# Fitting an antibody to a DUF4428 protein

The surface this antibody covers is mostly loop. One stretch displays valine, leucine and phenylalanine, another carries a histidine and isoleucines, and charged residues lie nearby. It belongs to a DUF4428 domain-containing protein from Secundilactobacillus collinoides.

Target sequence: MAFCPIDRTRIGVLSFWKVKDGVICNTCGRKIGLIHGIDDAEEIARSYTVDELKELVSNHQQVSRKHAKVQYS

Starting antibody Fv: VH: EVQLQQSGPELVKPGASVKISCKASGYTFTKNIMNWVKQSHGKNLEWIGLIYPDNDYTRYNQKFKGKATLTVDKSSRTAYMELLSLTSEDSAVYYCARVKPPGSAMDVWGAGTTVTVSS VL: DIQMTQTTSSLSASLGDRVTISCRASQDIDFNLHWYQQKPDGTVNLLIFYADFLQSGVPSRFSGSGSGTDYSLTISNLEQEDIATYFCQQIDDDVITFGGGTKLEIK

Structure prediction before any mutation:
Amino acid sequence: MAFCPIDRTRIGVLSFWKVKDGVICNTCGRKIGLIHGIDDAEEIARSYTVDELKELVSNHQQVSRKHAKVQYS
Amino acid sequence: EVQLQQSGPELVKPGASVKISCKASGYTFTKNIMNWVKQSHGKNLEWIGLIYPDNDYTRYNQKFKGKATLTVDKSSRTAYMELLSLTSEDSAVYYCARVKPPGSAMDVWGAGTTVTVSS
Amino acid sequence: DIQMTQTTSSLSASLGDRVTISCRASQDIDFNLHWYQQKPDGTVNLLIFYADFLQSGVPSRFSGSGSGTDYSLTISNLEQEDIATYFCQQIDDDVITFGGGTKLEIK
């Protein structure tokens, strides 16, 4: 059983985000603009580290599609 | 094309058991969650449980623990649900439905299997 | 467990109407809410996921809204093919619950 490194909620099999160096819960993903089923959402999530995402959540900021392109171009 | 093909209708006697199947095609069976849903009297949907074929992880609605057992056969890409100690309350249409992780929406449903328990 | 309530079990409307179907959760579900359409022949289709995102292939006259405990499905410009029963679904801790359904008929 895994727990989200950002808010410590339990992470199940139905709703989570795979990021560069771990997994986070759906709630933390949604706070930063990650929505399952939207194009490129998984690619964008994988371009961020857990620490980068903690900072986004703390600062009430959103993920950037531009971040994903810089990381892989 | 993603498809879920369910086994045909079942007519069974009270006290017996029944095992219905859901054969998956068009996606990686082991990387997706299979759910089972009961619909009584053409109205209410009740979630029975889920199984993740990769590791056989299961999660059940508490109401269906002891009633339903979920299994998979990875080689045939088939999910199974067995219902035990059947009563008239088990007469329903049963659906399988896929969730593609990391999402939680059931984006593909089978056509349903009617189970009729006759006294 | 989280309970999902659709207070309207049956709704009758005219072609071209705008209808809204409501779904309420017993606690905050943070947009973890999906909408399904079940046609009279039993076919079930996903319409809306995570409260307000439209599934591929679903007409734009369907939309979702809401937050917290209160969510809605809106169907604009009703068509004959919209005769169906509509269910909401939530997820919490890998446990899934459906609303009781709202049957839509065209008068």
């Amino acid at each position: 059983m895994a727990f989200c490194p950002i808010d410590r909620t339990r992470i199940g099999v139905l709703s989570f985000w795979k990021v560069k160096d771990g997994v986070i819960c759906n709630t933390c993903g949604r706070k930063i603009g990650l929505i399952h089923g939207i194009d490129d959402a998984e690619e964008i999530a994988r371009s961020y580290t857990v620490d980068e995402l903690k900072e986004l959540v703390s600062n009430h900021q959103q993920v950037s599609r531009k971040h994903a392109k810089v990381q892989y171009s | 094309e993603v498809q879920l093909q369910q086994s045909g209708p079942e007519l069974v006697k009270p006290g017996a058991s029944v095992k219905i199947s859901c054969k998956a095609s068009g996606y990686t069976f082991t990387k997706n969650i299979m759910n089972w849903v009961k619909q009584s009297h053409g109205k209410n949907l009740e979630w029975i449980g889920l199984i993740y074929p990769d590791n056989d992880y299961t999660r059940y609605n508490q109401k269906f623990k002891g009633k339903a057992t979920l299994t998979v056969d990875k080689s045939s890409r088939t999910a199974y649900m067995e219902l035990l100690s059947l009563t008239s309350e088990d007469s329903a249409v049963y659906y399988c439905a896929r969730v593609k992780p990391p999402g939680s929406a059931m984006d593909v449903w089978g056509a349903g299997t009617t189970v009729t328990v006759s006294s | 467990d989280i309970q999902m309530t659709q207070t309207t079990s049956s709704l009758s409307a005219s072609l071209g109407d705008r209808v809204t179907i409501s779904c309420r959760a017993s606690q905050d579900i943070d947009f973890n809410l999906h909408w399904y359409q079940q046609k009279p022949d039993g076919t079930v289709n996903l319409l809306i996921f995570y409260a307000d995102f439209l599934q591929s292939g679903v007409p734009s006259r369907f939309s979702g809204s809401g937050s917290g405990t209160d969510y809605s499905l809106t169907i604009s410009n009703l068509e004959q093919e919209d005769i169906a029963t509509y269910f909401c679904q939530q997820i919490d801790d890998d446990v899934i619950t459906f609303g009781g359904g709202t049957k839509l008929e065209i008068k």

All structures and outcomes here come from computation, not from experiment. Numbering runs sequentially along each chain and follows no antibody scheme. Each variant is built on, and compared with, the best design so far, called the reference.

## 1. Heavy-chain L50I + S104Y

Is heavy-chain L50I + S104Y likely to make the antibody stickier toward the target? No, likely less sticky. Both original residues rest against target L14, and S104, in CDR-H3, also shares a backbone hydrogen bond with it. A bulky tyrosine or a differently branched isoleucine could disturb that fit, but the variant has no reliable pose to show which.

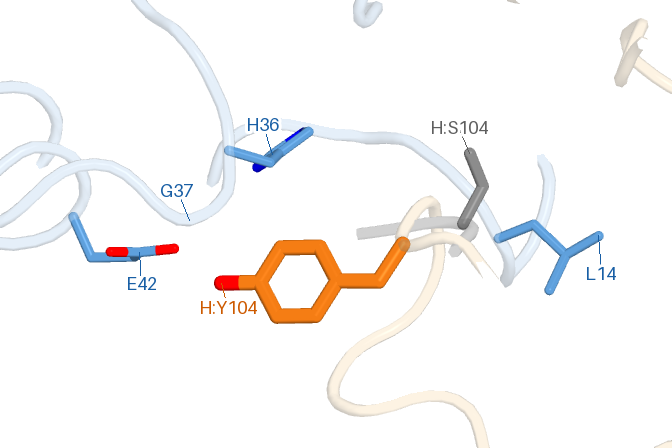
Heavy-chain S104Y, laid onto the reference pose near target L14, H36, G37 and E42, with the old side chain gray, the new one orange and target residues blue. Only one of the repeated predictions is pictured each time, with dashes for its possible hydrogen bonds; some don't hold up in repeat predictions, and the text doesn't count them.

## 2. Heavy-chain G103A + light-chain F31D

Would heavy-chain G103A + light-chain F31D give a stronger or weaker binder? Weaker, by prediction. G103 only grazes target L14, S15 and H36, while F31 lies against target R30. Aspartate could in principle pair with that arginine, yet no convincing complex emerges. Losing the ring, crowding the glycine site, or both may be responsible.

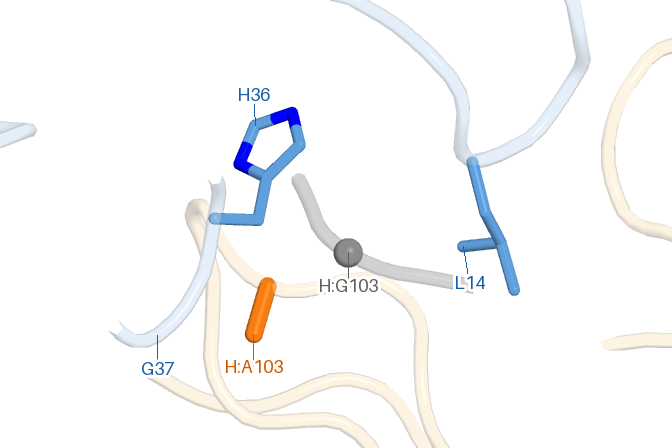
Heavy-chain G103A with target L14, H36 and G37.

## 3. Heavy-chain L50I + G103T

Does heavy-chain L50I + G103T impair binding? Yes, predicted binding is impaired. Both positions neighbor target L14, and both new side chains branch close to the backbone, where room may be short. That remains an inference, since the variant cannot be placed with confidence.

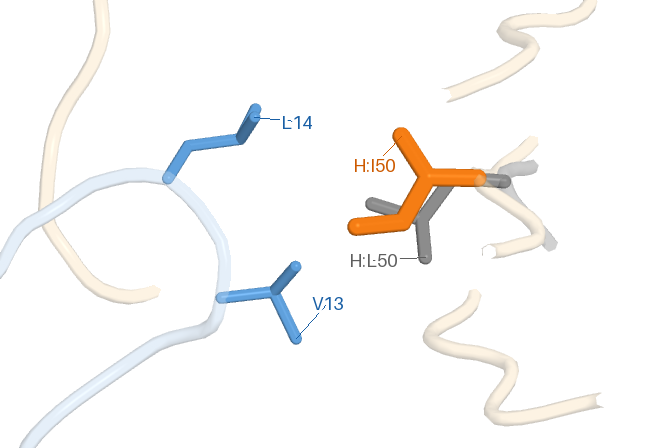
Heavy-chain L50I with target V13 and L14.

## 4. Light-chain I91Y + D93Y

Is binding increased, decreased or unchanged by light-chain I91Y + D93Y? Decreased, as computed. In the reference's CDR-L3, I91 contacts target L14 and D93 forms a salt bridge with target R10. The tyrosines add bulk and remove a complementary charge, either of which might explain why no clear binding mode appears.

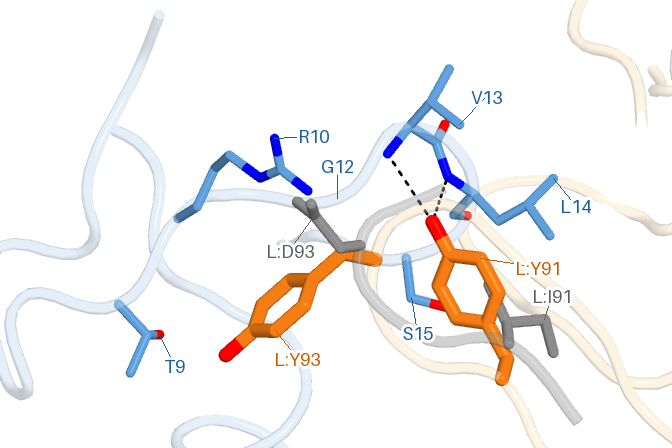
Light-chain I91Y + D93Y with target R10, V13, L14 and their neighbors.

## 5. Heavy-chain G103M + light-chain F31Y

Does the antibody attach better after heavy-chain G103M + light-chain F31Y? No, it is expected to attach less well, and its pose is uncertain. Tyrosine preserves a ring that could still meet target R30, so suspicion falls on the long methionine near target L14, although neither substitution is tested alone.

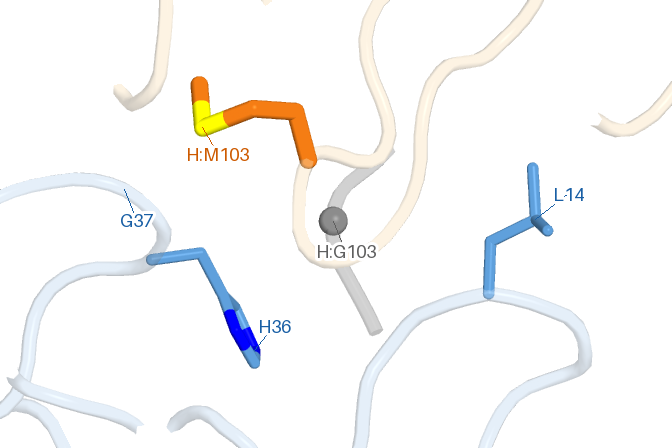
Heavy-chain G103M with target L14, H36 and G37.

## 6. Heavy-chain P101F + light-chain F53Y

Is binding impaired by heavy-chain P101F + light-chain F53Y? Not at all; it is predicted to be enhanced. P101 touches target F16, whereas the larger F101 reaches target H36, G37 and E42. Light-chain Y53 keeps the old ring's contacts with target I35 and I38.

The heavy chain also resettles. Its I33 and V99 let go of the target, while W47 meets target L14, R59 meets target V13, and G103 makes a backbone hydrogen bond to target L14. Removing a proline may let CDR-H3 sit more favorably. This variant becomes the reference.

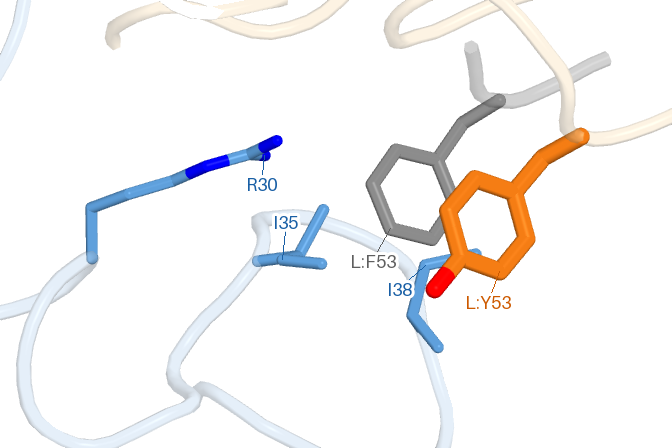
Light-chain F53Y with target R30, I35 and I38.

## 7. Heavy-chain R59K + light-chain I91T

Is heavy-chain R59K + light-chain I91T likely to make the antibody stickier? No, likely far less sticky. In the reference, R59 leans on target V13, close to the like charge of target R10, and I91 touches target L14. Lysine keeps the positive charge, while threonine gives up hydrophobic surface. The latter is a plausible cost, though there is no dependable pose to check.

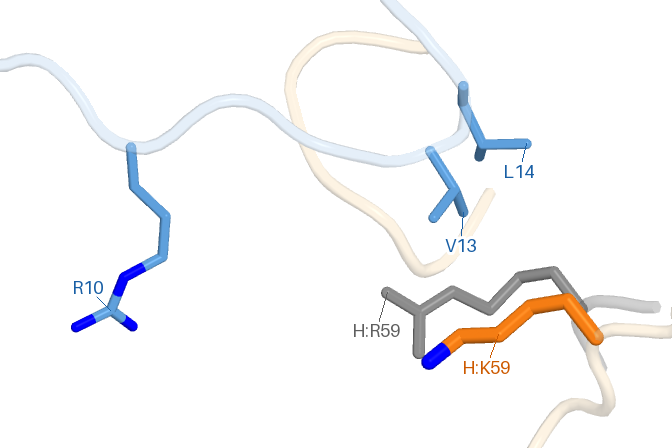
Heavy-chain R59K with target R10, V13 and L14.

## 8. Heavy-chain P102D + light-chain F49Y

With heavy-chain P102D + light-chain F49Y, is the result a stronger or weaker binder? Much weaker in the model, with no settled pose. P102 sits against target F16 and hydrogen-bonds through its backbone to target H36, while framework F49 contacts target I38. Trading a rigid, nonpolar proline for a charge probably suits the target's phenylalanine poorly, but the added hydroxyl may matter too.

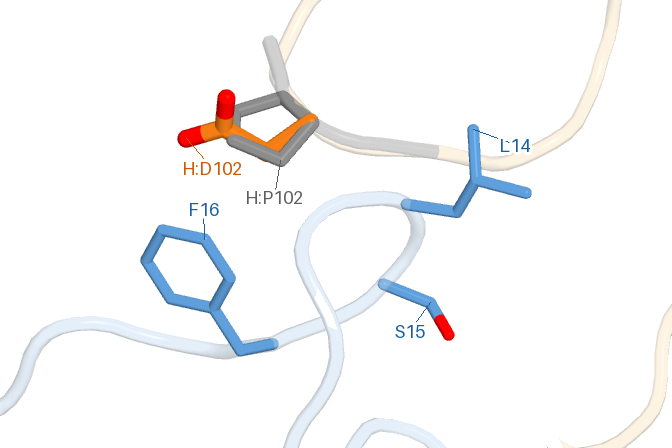
Heavy-chain P102D with target L14, S15 and F16.

## 9. Heavy-chain Y57S + light-chain D30L

Does heavy-chain Y57S + light-chain D30L impair binding? No, predicted binding is left about as it was. Serine loses the tyrosine's contact with target V13. D30 only brushes target R30, and leucine similarly skims target T27 and R30. Meanwhile, target L14 gains a backbone hydrogen bond with light-chain D93 and packing from light-chain I96, perhaps offsetting the loss. Neither substitution is kept.

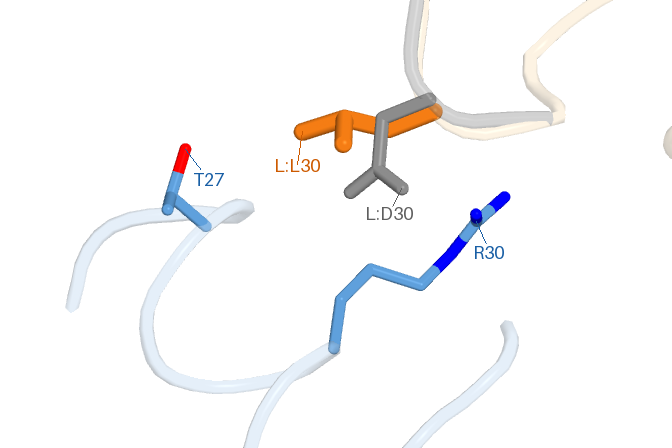
Light-chain D30L with target T27 and R30.

## 10. Light-chain F49I + V95W + I96T

Does light-chain F49I + V95W + I96T leave binding increased, decreased or unchanged? Increased, by prediction. I49 retains target I38 and adds target G37. T96 settles against target L14, which I96 scarcely reaches, while position 95 stays marginal even as tryptophan.

Target R30 changes partners, leaving light-chain F31 and hydrogen-bonding with light-chain Y50 and the backbone of light-chain D30. Target H36 loses contact with heavy-chain F101 and light-chain Y50. The gain may reflect this wider rearrangement, and all three substitutions join the reference.

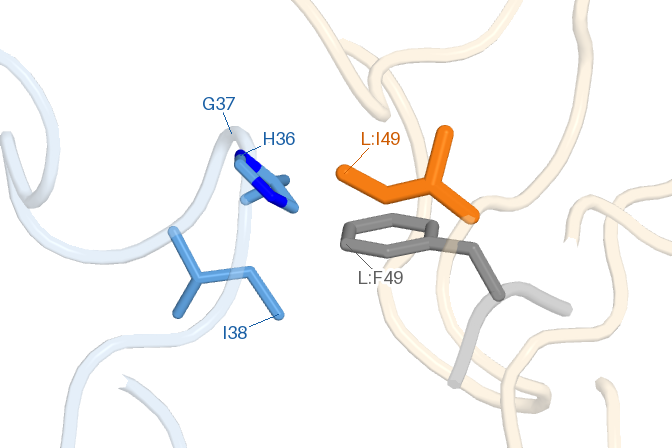
Light-chain F49I with target H36, G37 and I38.

## 11. Heavy-chain P102Q + light-chain D30Q

After heavy-chain P102Q + light-chain D30Q, does the antibody attach better? No, it is modeled to attach far less well, without a trustworthy pose. One glutamine replaces the proline facing target F16 and H36. The other removes the charge of D30, which in this reference forms a salt bridge with target R30. Both losses could count.

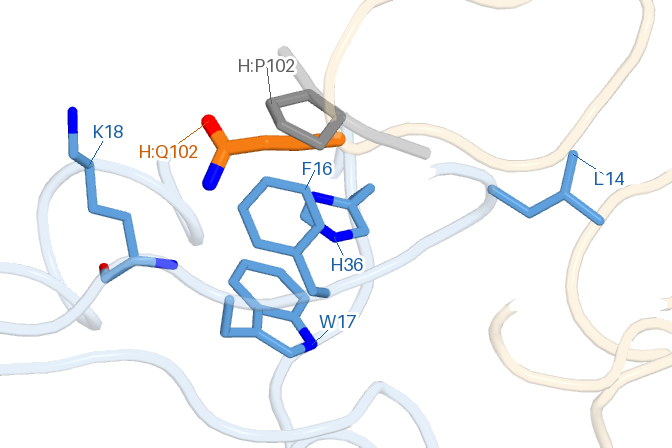
Heavy-chain P102Q with target L14, F16, W17, K18 and H36.

## 12. Heavy-chain L50W + P102H

Is binding impaired by heavy-chain L50W + P102H? Yes, severely, according to the prediction. Tryptophan may be too large for the space where L50 meets target L14, and histidine lacks proline's backbone constraint beside target F16. The modeled complex is too uncertain to separate these explanations.

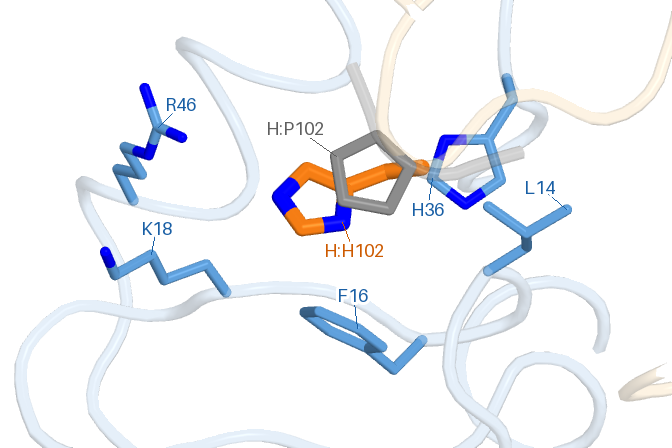
Heavy-chain P102H with target L14, F16, K18, H36 and R46.

## 13. Heavy-chain D56G + R59V

Is heavy-chain D56G + R59V likely to make the antibody stickier? Yes, likely stickier. Position 56 in CDR-H2 has no lasting target contact before or after, and V59 touches target V13 as arginine does. That target valine gains packing from light-chain D94, although its backbone loses a hydrogen bond from heavy-chain Y52. A compact, uncharged neighbor may suit it better, but the contacts do not fully explain the gain. Both substitutions are carried forward.

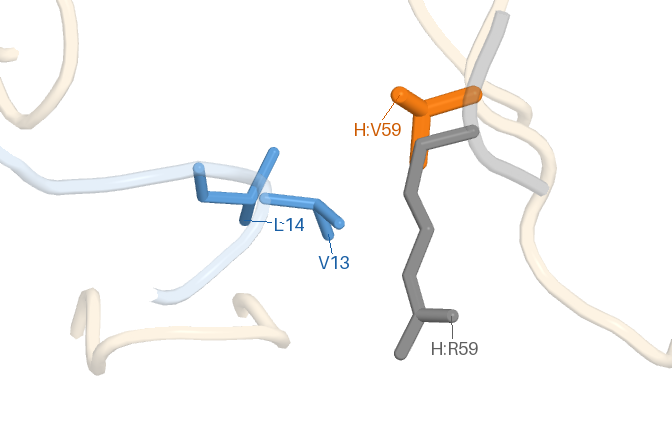
Heavy-chain R59V with target V13 and L14.

## 14. Heavy-chain P102Y + light-chain D94H

Would heavy-chain P102Y + light-chain D94H make a stronger or weaker binder? Far weaker, as computed, and no credible pose is found. D94 forms a salt bridge with target R10, packs against target V13 and hydrogen-bonds to its backbone. Histidine cannot supply the negative charge, and tyrosine may fit poorly in proline's place beside target F16.

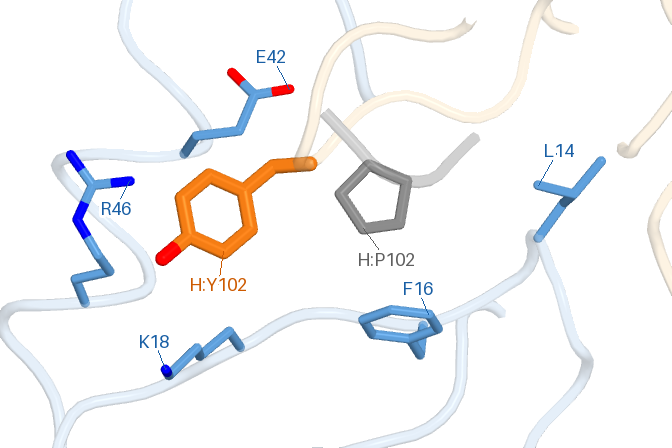
Heavy-chain P102Y with target L14, F16, K18, E42 and R46.

## 15. Heavy-chain P102I + G103S

Does heavy-chain P102I + G103S impair binding? Yes, predicted binding falls sharply. I102 keeps the contact with target F16 and the backbone bond to target H36, and adds target S15. S103, however, leans on target H36 and loses glycine's backbone bond with target L14. Light-chain D93 also loses its backbone bond with target S15, and light-chain D94 its packing on target V13. Hydrophobic contact at position 102 thus seems insufficient, and the loop's shape probably matters too.

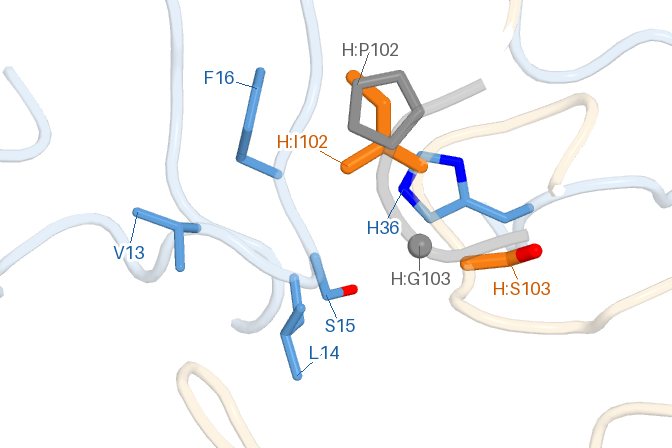
Heavy-chain P102I + G103S with target V13, L14, S15, F16 and H36.

## What this target wants from a binder

The best design is variant 13, which carries heavy-chain D56G + R59V + P101F and light-chain F49I + F53Y + V95W + I96T. It is predicted to bind far better than the start, with moderate confidence in its modeled interface.

Final sequence: VH: EVQLQQSGPELVKPGASVKISCKASGYTFTKNIMNWVKQSHGKNLEWIGLIYPDNGYTVYNQKFKGKATLTVDKSSRTAYMELLSLTSEDSAVYYCARVKFPGSAMDVWGAGTTVTVSS VL: DIQMTQTTSSLSASLGDRVTISCRASQDIDFNLHWYQQKPDGTVNLLIIYADYLQSGVPSRFSGSGSGTDYSLTISNLEQEDIATYFCQQIDDDWTTFGGGTKLEIK

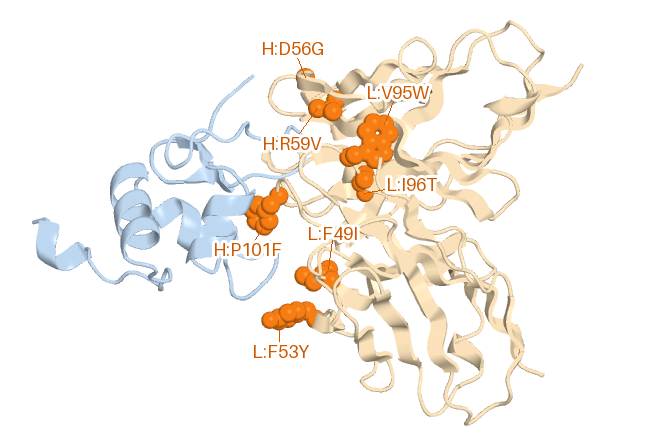
The final complex, with the target pale blue, the antibody pale orange and side chains that differ from the start as orange spheres.

The predictions favor a close grip on the target loop from V13 to F16. Heavy-chain W47 and L50 and light-chain T96 surround target L14, and the small, nonpolar heavy-chain V59 meets target V13. Heavy-chain G103 and light-chain D93 hold the loop backbone to backbone, while heavy-chain P102 links target F16 and H36.

On the other loop, they favor aliphatic and aromatic cover for target I35, G37 and I38, supplied by light-chain I49, Y50 and Y53, with the heavy-chain F101 ring against target E42 nearby. The target's arginines take acidic partners: light-chain D94 for R10 and light-chain D30 for R30, although the latter aspartate appears replaceable before its salt bridge forms.

Above all, the predictions favor keeping heavy-chain P102 and G103, since every variant that alters either does worse. They also discourage replacing heavy-chain L50 or light-chain F31, I91, D93 or D94. Because substitutions always come in combination, these preferences are inferred from patterns, and no single one is isolated.